Client: The target is the Fe-S metabolism associated domain-containing protein from Pseudidiomarina.

Target sequence: MVYGKLNESDLLALQTAAQAQPQRLKFVIAQAANLPAFADALRVPANEVHGCEAQVWLVCSWQQKQMQLQLDSASRVVKGLLALIYQALHGATPAQVNAFDLDALLAALGLQDMVSVSRRNGLRAVVAAIQAQAMTS

Starting antibody Fv, numbered sequentially along each chain: VH: QVQLVQSGAEVKKPGASVKVSCKASGYNFKYQFMHWVRQAPGQGLEWMGYIFPFDGLTEYNQKFKDRVTMTRDTSTSTVYMELSSLRSEDTAVYYCARLSSGPNENSYWGQGTLVTVSS VL: DVVMTQSPLSLPVTLGQPASISCRSSQSLVESDGEIFLHWFQQRPGQSPRRLIYKLSERSSGVPDRFSGSGSGTDFTLKISRVEAEDVGVYYCSQFLELPYTFGGGTKVEIK

Structure prediction before any mutation:
């Protein structure tokens, strides 16, 4: 499976919630509420992910061989997309992080057409930074 | 700080291939997209494609996709652009560029590599 | 392909006076959340390009505040409030919303 720690029932629940919103943008914005609060002190240049069209902050760490993520963005839509990454990868094992496929997740949720190439590339940079931490765990 | 240093000028005959290198320093090479943009003499800018050095993902302008190949070597922080089946209209300065899109980021461009295609 | 059309192609200006460059896209550059993926680049004589403005109106680091960008979904403007000698060069608008990424034909700013 390439959806991180999301199992088949988790993915089905997300698909159902996305399908309940004919305007996929509303589904994405709603996901932002699922992203835990981000500490103001962590919004520093060292934590910025480069190549994103909006400001994105990322902090990675490990607890008991499980990825611990803190993510934030000034953009509500990007924050919603980060919340999907968070649900897939927070608490995930190194193997799950390394196998994660962002494009597969976006396609499974019907979001591939609403996310521009530039925005997807920014999210790829976020995923790459997370995956790099899994290789050095 | 950030530097993108390209290989030197090339003179080629029609039908040949050219491979331009771009060595990056001063930033985390693997985690930012590298673009190639060319500029024919007296003309504007034309996007050729990009590569993501982390995994080698590429996207090419369809105008070039049958003739262009972009690769990278993460051990030397270098990207390459190879253009085959050269024509006289491929005479241009070829730039590698880091086209960051964030509010606290600058774009950085290589010095350019002149490729001249003539018989 | 998204076509980017600039006007004028050549813009002679007097030092200290304002300058304005227009750019039009063949389709909307508005993302689903209202963000506009229109960028401006400057190429000084004999130099590589550099980005001036990203996402319509945001100045890149180190770009003077005399440069400003504005516009709507298909019609965009770069303004220089008071032209300085170092502003001589060619200015390009670009879109990074859809592949292939495309640039305008350029506007050459020169001191008259």

Consultant: Every structure and binding outcome here is predicted, and none is measured.

Client: Weaker or stronger: the binder with heavy-chain glutamate 105 to lysine, light-chain serine 32 to threonine and light-chain leucine 99 to serine?

Consultant: Predicted to be much weaker than the starting design, our reference, with no reliable placement. Heavy-chain Glu105 hydrogen-bonds to target His50 and the Gly51 backbone, light-chain Leu99 rests against target Val117, and light-chain Ser32 contributes little contact. Reversing a charge and removing a hydrophobic contact could both hurt.

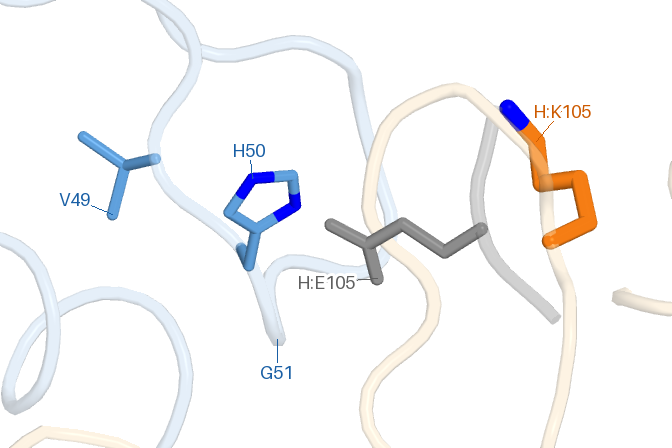
Heavy-chain glutamate 105 to lysine, overlaid on the earlier pose near target His50 and Gly51, with the old side chain gray, the new orange and target residues blue. Here and below, any dashes link polar atoms that lie close in one sampled model; the text follows the consensus of the predictions, so the two can differ.

Client: Does heavy-chain phenylalanine 52 to aspartate favour binding or disfavour it?

Consultant: It strongly disfavours predicted binding, leaving the pose uncertain. The CDR-H2 ring lies against target Arg124 and Ala128. Aspartate might seem a partner for arginine, but probably cannot replace that broad nonpolar surface.

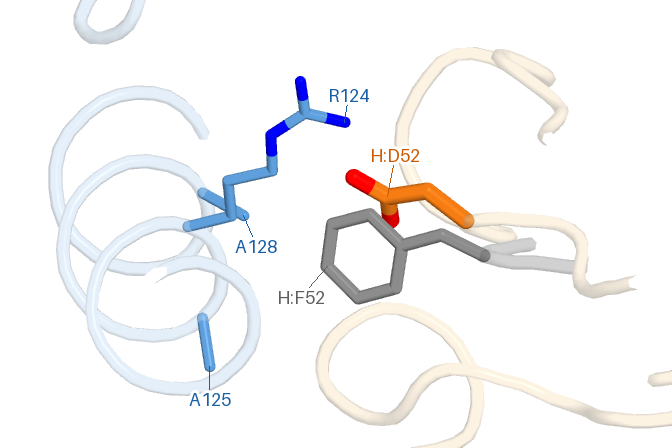
Heavy-chain phenylalanine 52 to aspartate, with target Arg124, Ala125 and Ala128.

Client: Do heavy-chain phenylalanine 52 to tryptophan, phenylalanine 54 to methionine and serine 101 to isoleucine strengthen or weaken the complex?

Consultant: They weaken it in the model. Heavy-chain Trp52 and Ile101 keep their predecessors' contacts, but Met54 only grazes target Ala128, and heavy-chain Leu57 leaves target Arg124. Looser coverage of this helix may be the cost.

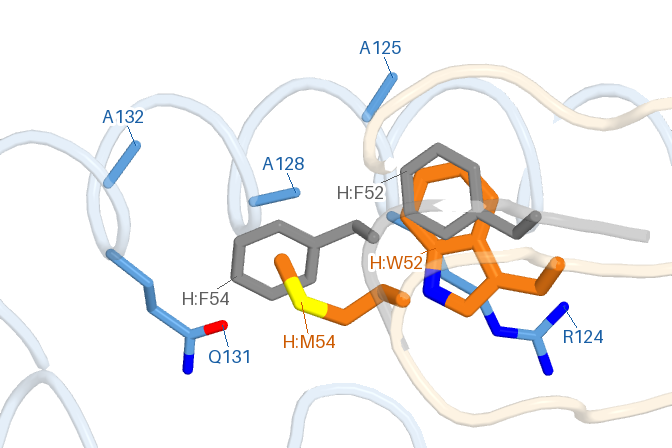
Heavy-chain phenylalanine 52 to tryptophan and phenylalanine 54 to methionine, near target Arg124 and Ala128.

Client: Weaker or stronger with heavy-chain phenylalanine 33 to isoleucine, phenylalanine 54 to valine, leucine 57 to aspartate and proline 103 to arginine?

Consultant: Much weaker, by prediction, and no dependable pose emerges. The original residues touch target Asn121, Ala128, Arg124 and Gln55, respectively. Losing two rings and adding two charges plausibly spoils the fit.

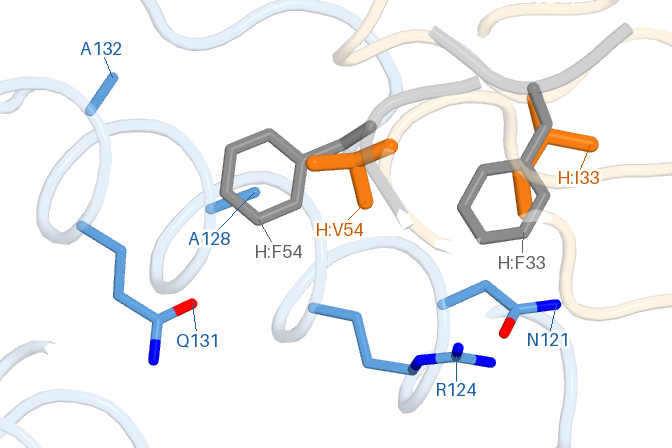
Heavy-chain phenylalanine 54 to valine and phenylalanine 33 to isoleucine, near target Asn121 and Ala128.

Client: Does heavy-chain leucine 57 to tyrosine favour binding?

Consultant: It does in the prediction, and this variant becomes the reference. Tyrosine keeps the contact with target Arg124, while heavy-chain Phe52 gains target Ala125. A flat ring probably suits arginine better than branched leucine does.

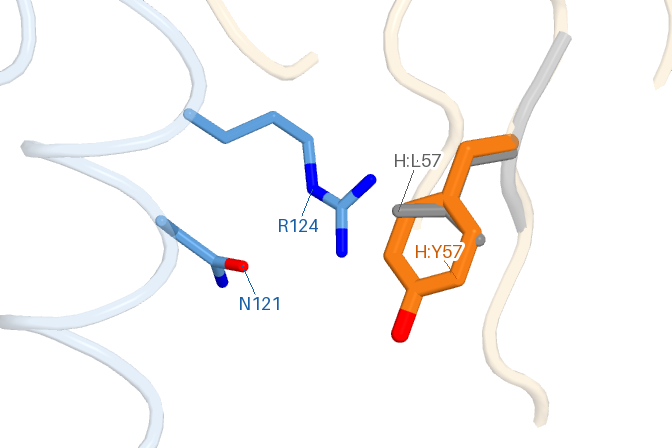
Heavy-chain leucine 57 to tyrosine, with target Asn121 and Arg124.

Client: Does heavy-chain phenylalanine 52 to glutamine strengthen or weaken the complex?

Consultant: It greatly weakens the modelled complex, whose arrangement becomes uncertain. Glutamine is neutral yet fares like aspartate, suggesting that what matters is the ring covering target Arg124, Ala125 and Ala128.

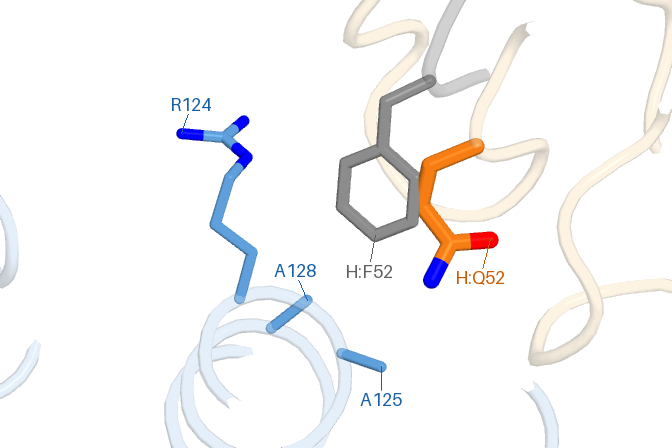
Heavy-chain phenylalanine 52 to glutamine, with target Arg124, Ala125 and Ala128.

Client: Weaker or stronger with heavy-chain tyrosine 31 to phenylalanine, phenylalanine 54 to tyrosine and tyrosine 57 to phenylalanine?

Consultant: Predicted stronger, so all three join the reference. Heavy-chain Phe31 adds target Ala129 to Ala128 and Ala132, a nonpolar patch that plausibly suits a ring without a hydroxyl. Heavy-chain Tyr54 trades target Met135 for Gln131 and Ala132, and heavy-chain Phe57 stays against target Arg124. The credit cannot be divided.

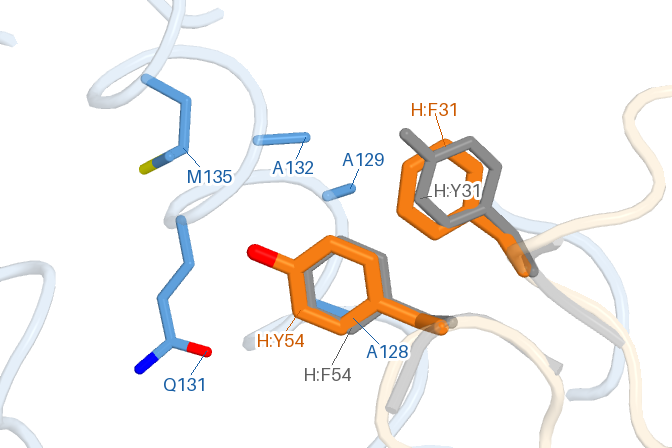
Heavy-chain tyrosine 31 to phenylalanine and phenylalanine 54 to tyrosine, near target Ala128, Ala129, Gln131 and Ala132.

Client: Do heavy-chain phenylalanine 33 to alanine, tyrosine 54 to tryptophan, proline 103 to lysine and asparagine 104 to serine favour binding?

Consultant: They strongly disfavour it in the model. Heavy-chain Trp54 gains a hydrogen bond to target Gln131, but heavy-chain Ala33 loses target Asn121, and heavy-chain Lys103 loses target Gln55. Heavy-chain position 104 remains marginal, and Asp55 on that chain loses its salt bridge to target Arg124. The losses apparently outweigh the gain.

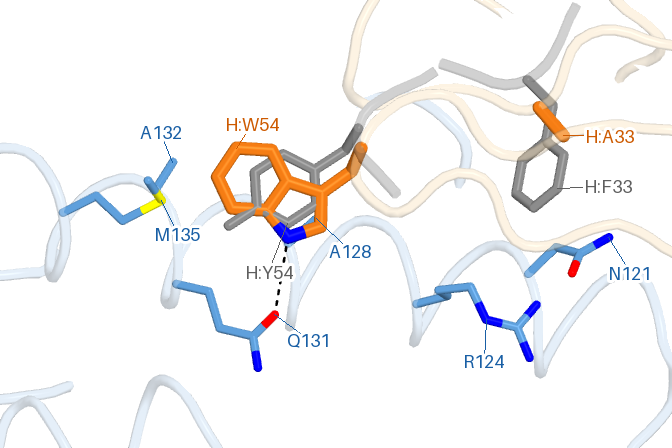
Heavy-chain tyrosine 54 to tryptophan and phenylalanine 33 to alanine, near target Asn121 and Gln131.

Client: What happens to the complex with heavy-chain tyrosine 50 to glutamine and asparagine 104 to arginine, plus light-chain aspartate 33 to leucine and glutamate 35 to valine?

Consultant: It is predicted to strengthen, making this the reference. Light-chain Leu33 gives up a salt bridge to target Arg119 but nestles among Leu25, Val28, Val77 and Val115, a hydrophobic patch. Light-chain Val35 now leans on that arginine. Heavy-chain Arg104 forms a salt bridge with target Glu48, and heavy-chain Gln50 preserves the hydrogen bond to target Asn121. No substitution is isolated.

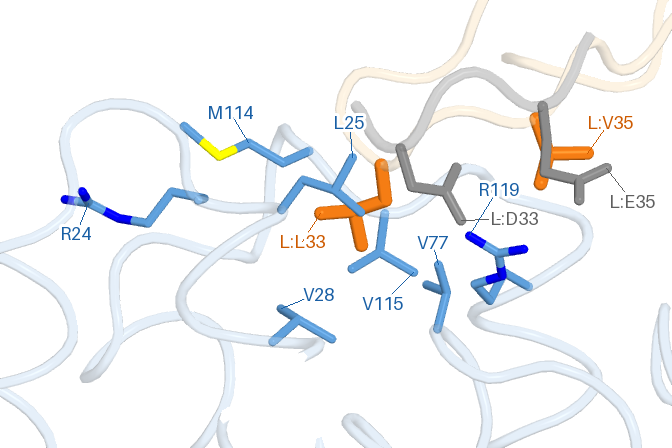
Light-chain aspartate 33 to leucine and glutamate 35 to valine, with the old binder overlaid on the new pose near target Leu25, Val28, Val77, Val115 and Arg119.

Client: Weaker or stronger with heavy-chain aspartate 55 to glycine, heavy-chain phenylalanine 57 to tyrosine and light-chain glutamate 31 to leucine?

Consultant: Far weaker in the prediction, without a trustworthy pose. Heavy-chain Asp55 pairs with target Arg124, while light-chain Glu31 pairs with target Arg119 and hydrogen-bonds to Ser116. Removing these acids is the likelier cause, since heavy-chain Tyr57 helped earlier.

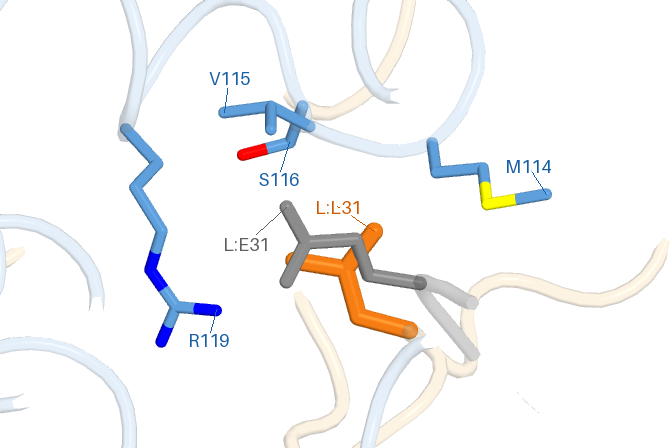
Light-chain glutamate 31 to leucine, overlaid on the earlier pose near target Ser116 and Arg119.

Client: Does heavy-chain glutamine 50 to lysine favour binding or disfavour it?

Consultant: It disfavours predicted binding. The hydrogen bond to target Asn121 survives, but heavy-chain Glu59 loses target Arg120 and light-chain Leu97 loses target Ser116. A positive charge may be unwelcome near that arginine.

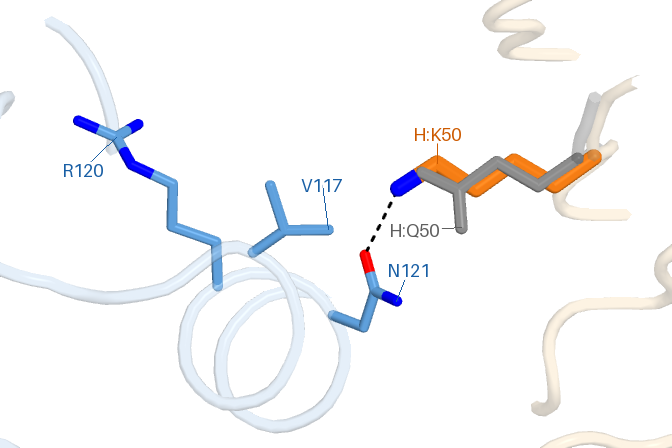
Heavy-chain glutamine 50 to lysine, with target Val117, Arg120 and Asn121.

Client: Do heavy-chain aspartate 55 to glutamate and glutamate 105 to histidine, with light-chain leucine 33 to tryptophan and tyrosine 101 to serine, strengthen the complex?

Consultant: They are expected to weaken it. Heavy-chain Glu55 keeps its salt bridge and light-chain Trp33 widens its contacts. However, heavy-chain His105 drops the hydrogen bonds to target His50 and Gly51, and light-chain Ser101 loses target Val117 and Ser118, which may explain the decline.

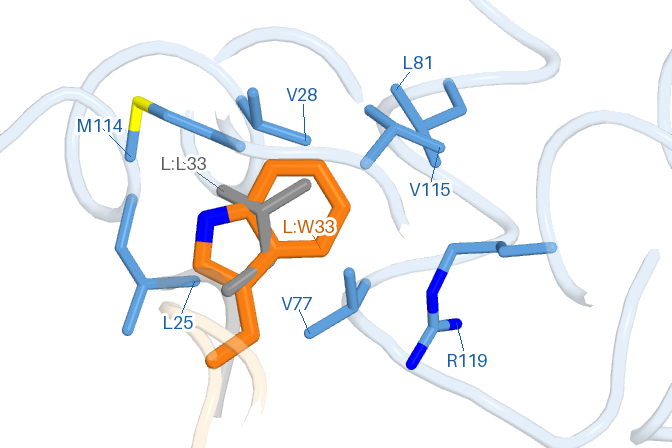
Light-chain leucine 33 to tryptophan, near target Leu25, Val28, Val77, Met114 and Val115.

Client: Weaker or stronger with heavy-chain glutamine 32 to aspartate, phenylalanine 33 to leucine, tyrosine 54 to histidine and serine 100 to methionine?

Consultant: Computed to be much weaker. In that order, the first three lose target His50, Arg124 and Ala132, while the methionine makes only glancing contact. Heavy-chain Ser101 and Glu105 also lose hydrogen bonds. New ones, including heavy-chain His54 to target Gln131, apparently fail to compensate.

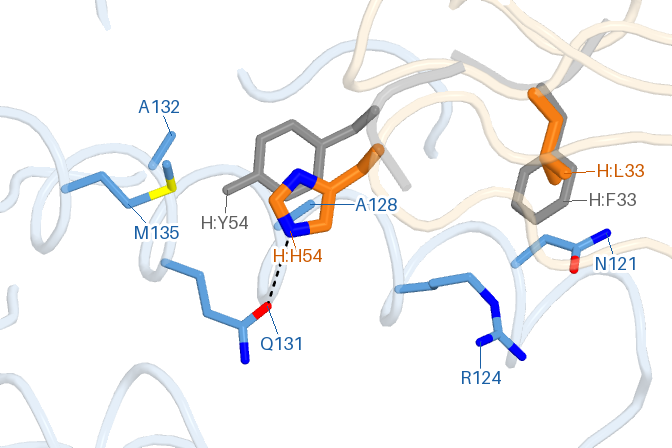
Heavy-chain tyrosine 54 to histidine and phenylalanine 33 to leucine, near target Asn121, Arg124, Gln131 and Ala132.

Client: Does heavy-chain arginine 104 to lysine favour binding or disfavour it?

Consultant: Neither, the prediction suggests, so the reference stands. Lysine loses contact with target Gln55 but keeps the Glu48 salt bridge, so either positive side chain seems adequate.

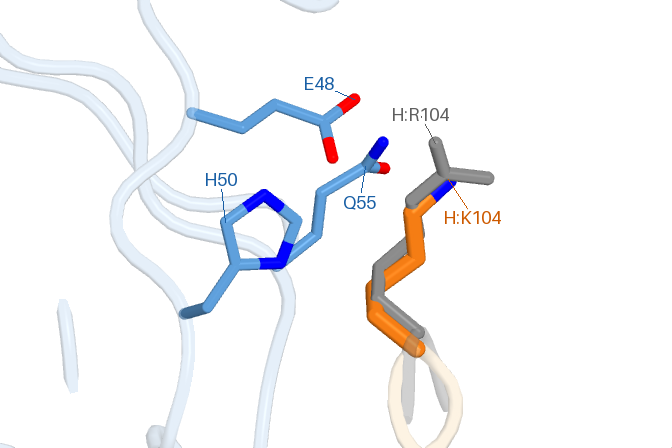
Heavy-chain arginine 104 to lysine, with target Glu48, His50 and Gln55.

Client: Does heavy-chain glutamate 59 to arginine strengthen or weaken the complex?

Consultant: It does neither appreciably in the model, and is not kept. The salt bridge to target Arg120 disappears, so it seems dispensable, and its loss alone probably doesn't explain the heavy-chain Lys50 result.

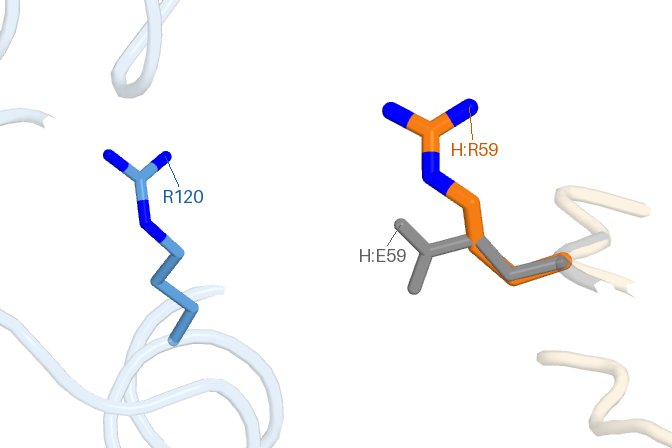
Heavy-chain glutamate 59 to arginine, with target Arg120.

Client: Weaker or stronger with heavy-chain phenylalanine 31 to methionine and glutamate 59 to tyrosine, plus light-chain glutamate 31 to aspartate and tyrosine 101 to isoleucine?

Consultant: Predicted weaker. Heavy-chain Met31 loses target Ala132, and heavy-chain Tyr59 and light-chain Ile101 make no lasting contact. Light-chain Asp31 still pairs with target Arg119, but is perhaps too short to hydrogen-bond to Ser116.

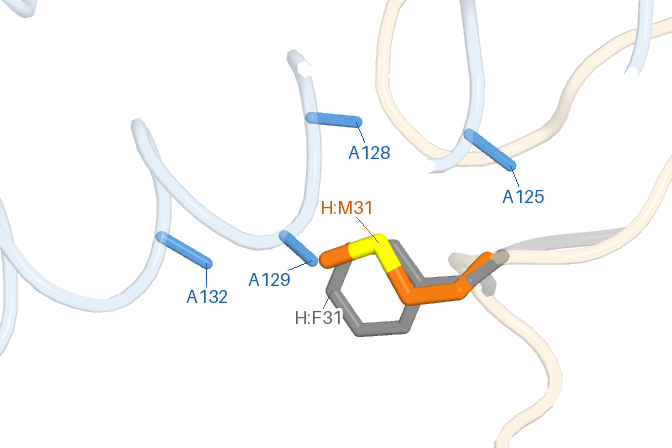
Heavy-chain phenylalanine 31 to methionine, near target Ala128, Ala129 and Ala132.

Client: Which design is best overall?

Consultant: The reference with heavy-chain Phe31, Gln50, Tyr54, Phe57 and Arg104, and light-chain Leu33 and Val35. It is predicted to bind far better than the start, with a confidently modelled interface.

Final sequence: VH: QVQLVQSGAEVKKPGASVKVSCKASGYNFKFQFMHWVRQAPGQGLEWMGQIFPYDGFTEYNQKFKDRVTMTRDTSTSTVYMELSSLRSEDTAVYYCARLSSGPRENSYWGQGTLVTVSS VL: DVVMTQSPLSLPVTLGQPASISCRSSQSLVESLGVIFLHWFQQRPGQSPRRLIYKLSERSSGVPDRFSGSGSGTDFTLKISRVEAEDVGVYYCSQFLELPYTFGGGTKVEIK

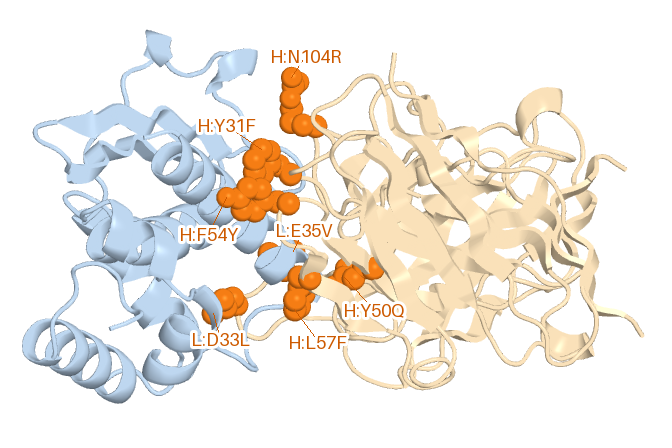
The final complex, with the target pale blue, the binder pale orange and side chains differing from the start as orange spheres.

Client: What does this target want from a binder?

Consultant: The predictions favour aromatic rings at heavy-chain 31, 33, 52, 54 and 57, along the target helix from Asn121 to Ala132. The evidence is clearest at 52 and 57; the others change only in groups.

Grouped variants also point to a hydrophobic residue at light-chain 33, tyrosine at light-chain 101, and acids at light-chain 31 and heavy-chain 55 and 105, facing target Arg119, Arg124 and His50, respectively. Heavy-chain 104 suits arginine or lysine opposite target Glu48, and heavy-chain 50 a neutral hydrogen-bonding residue for target Asn121.

Avoid aspartate or glutamine at heavy-chain 52 and lysine at heavy-chain 50. Be wary of trading ring coverage for a hydrogen bond, or of assuming that every salt bridge matters.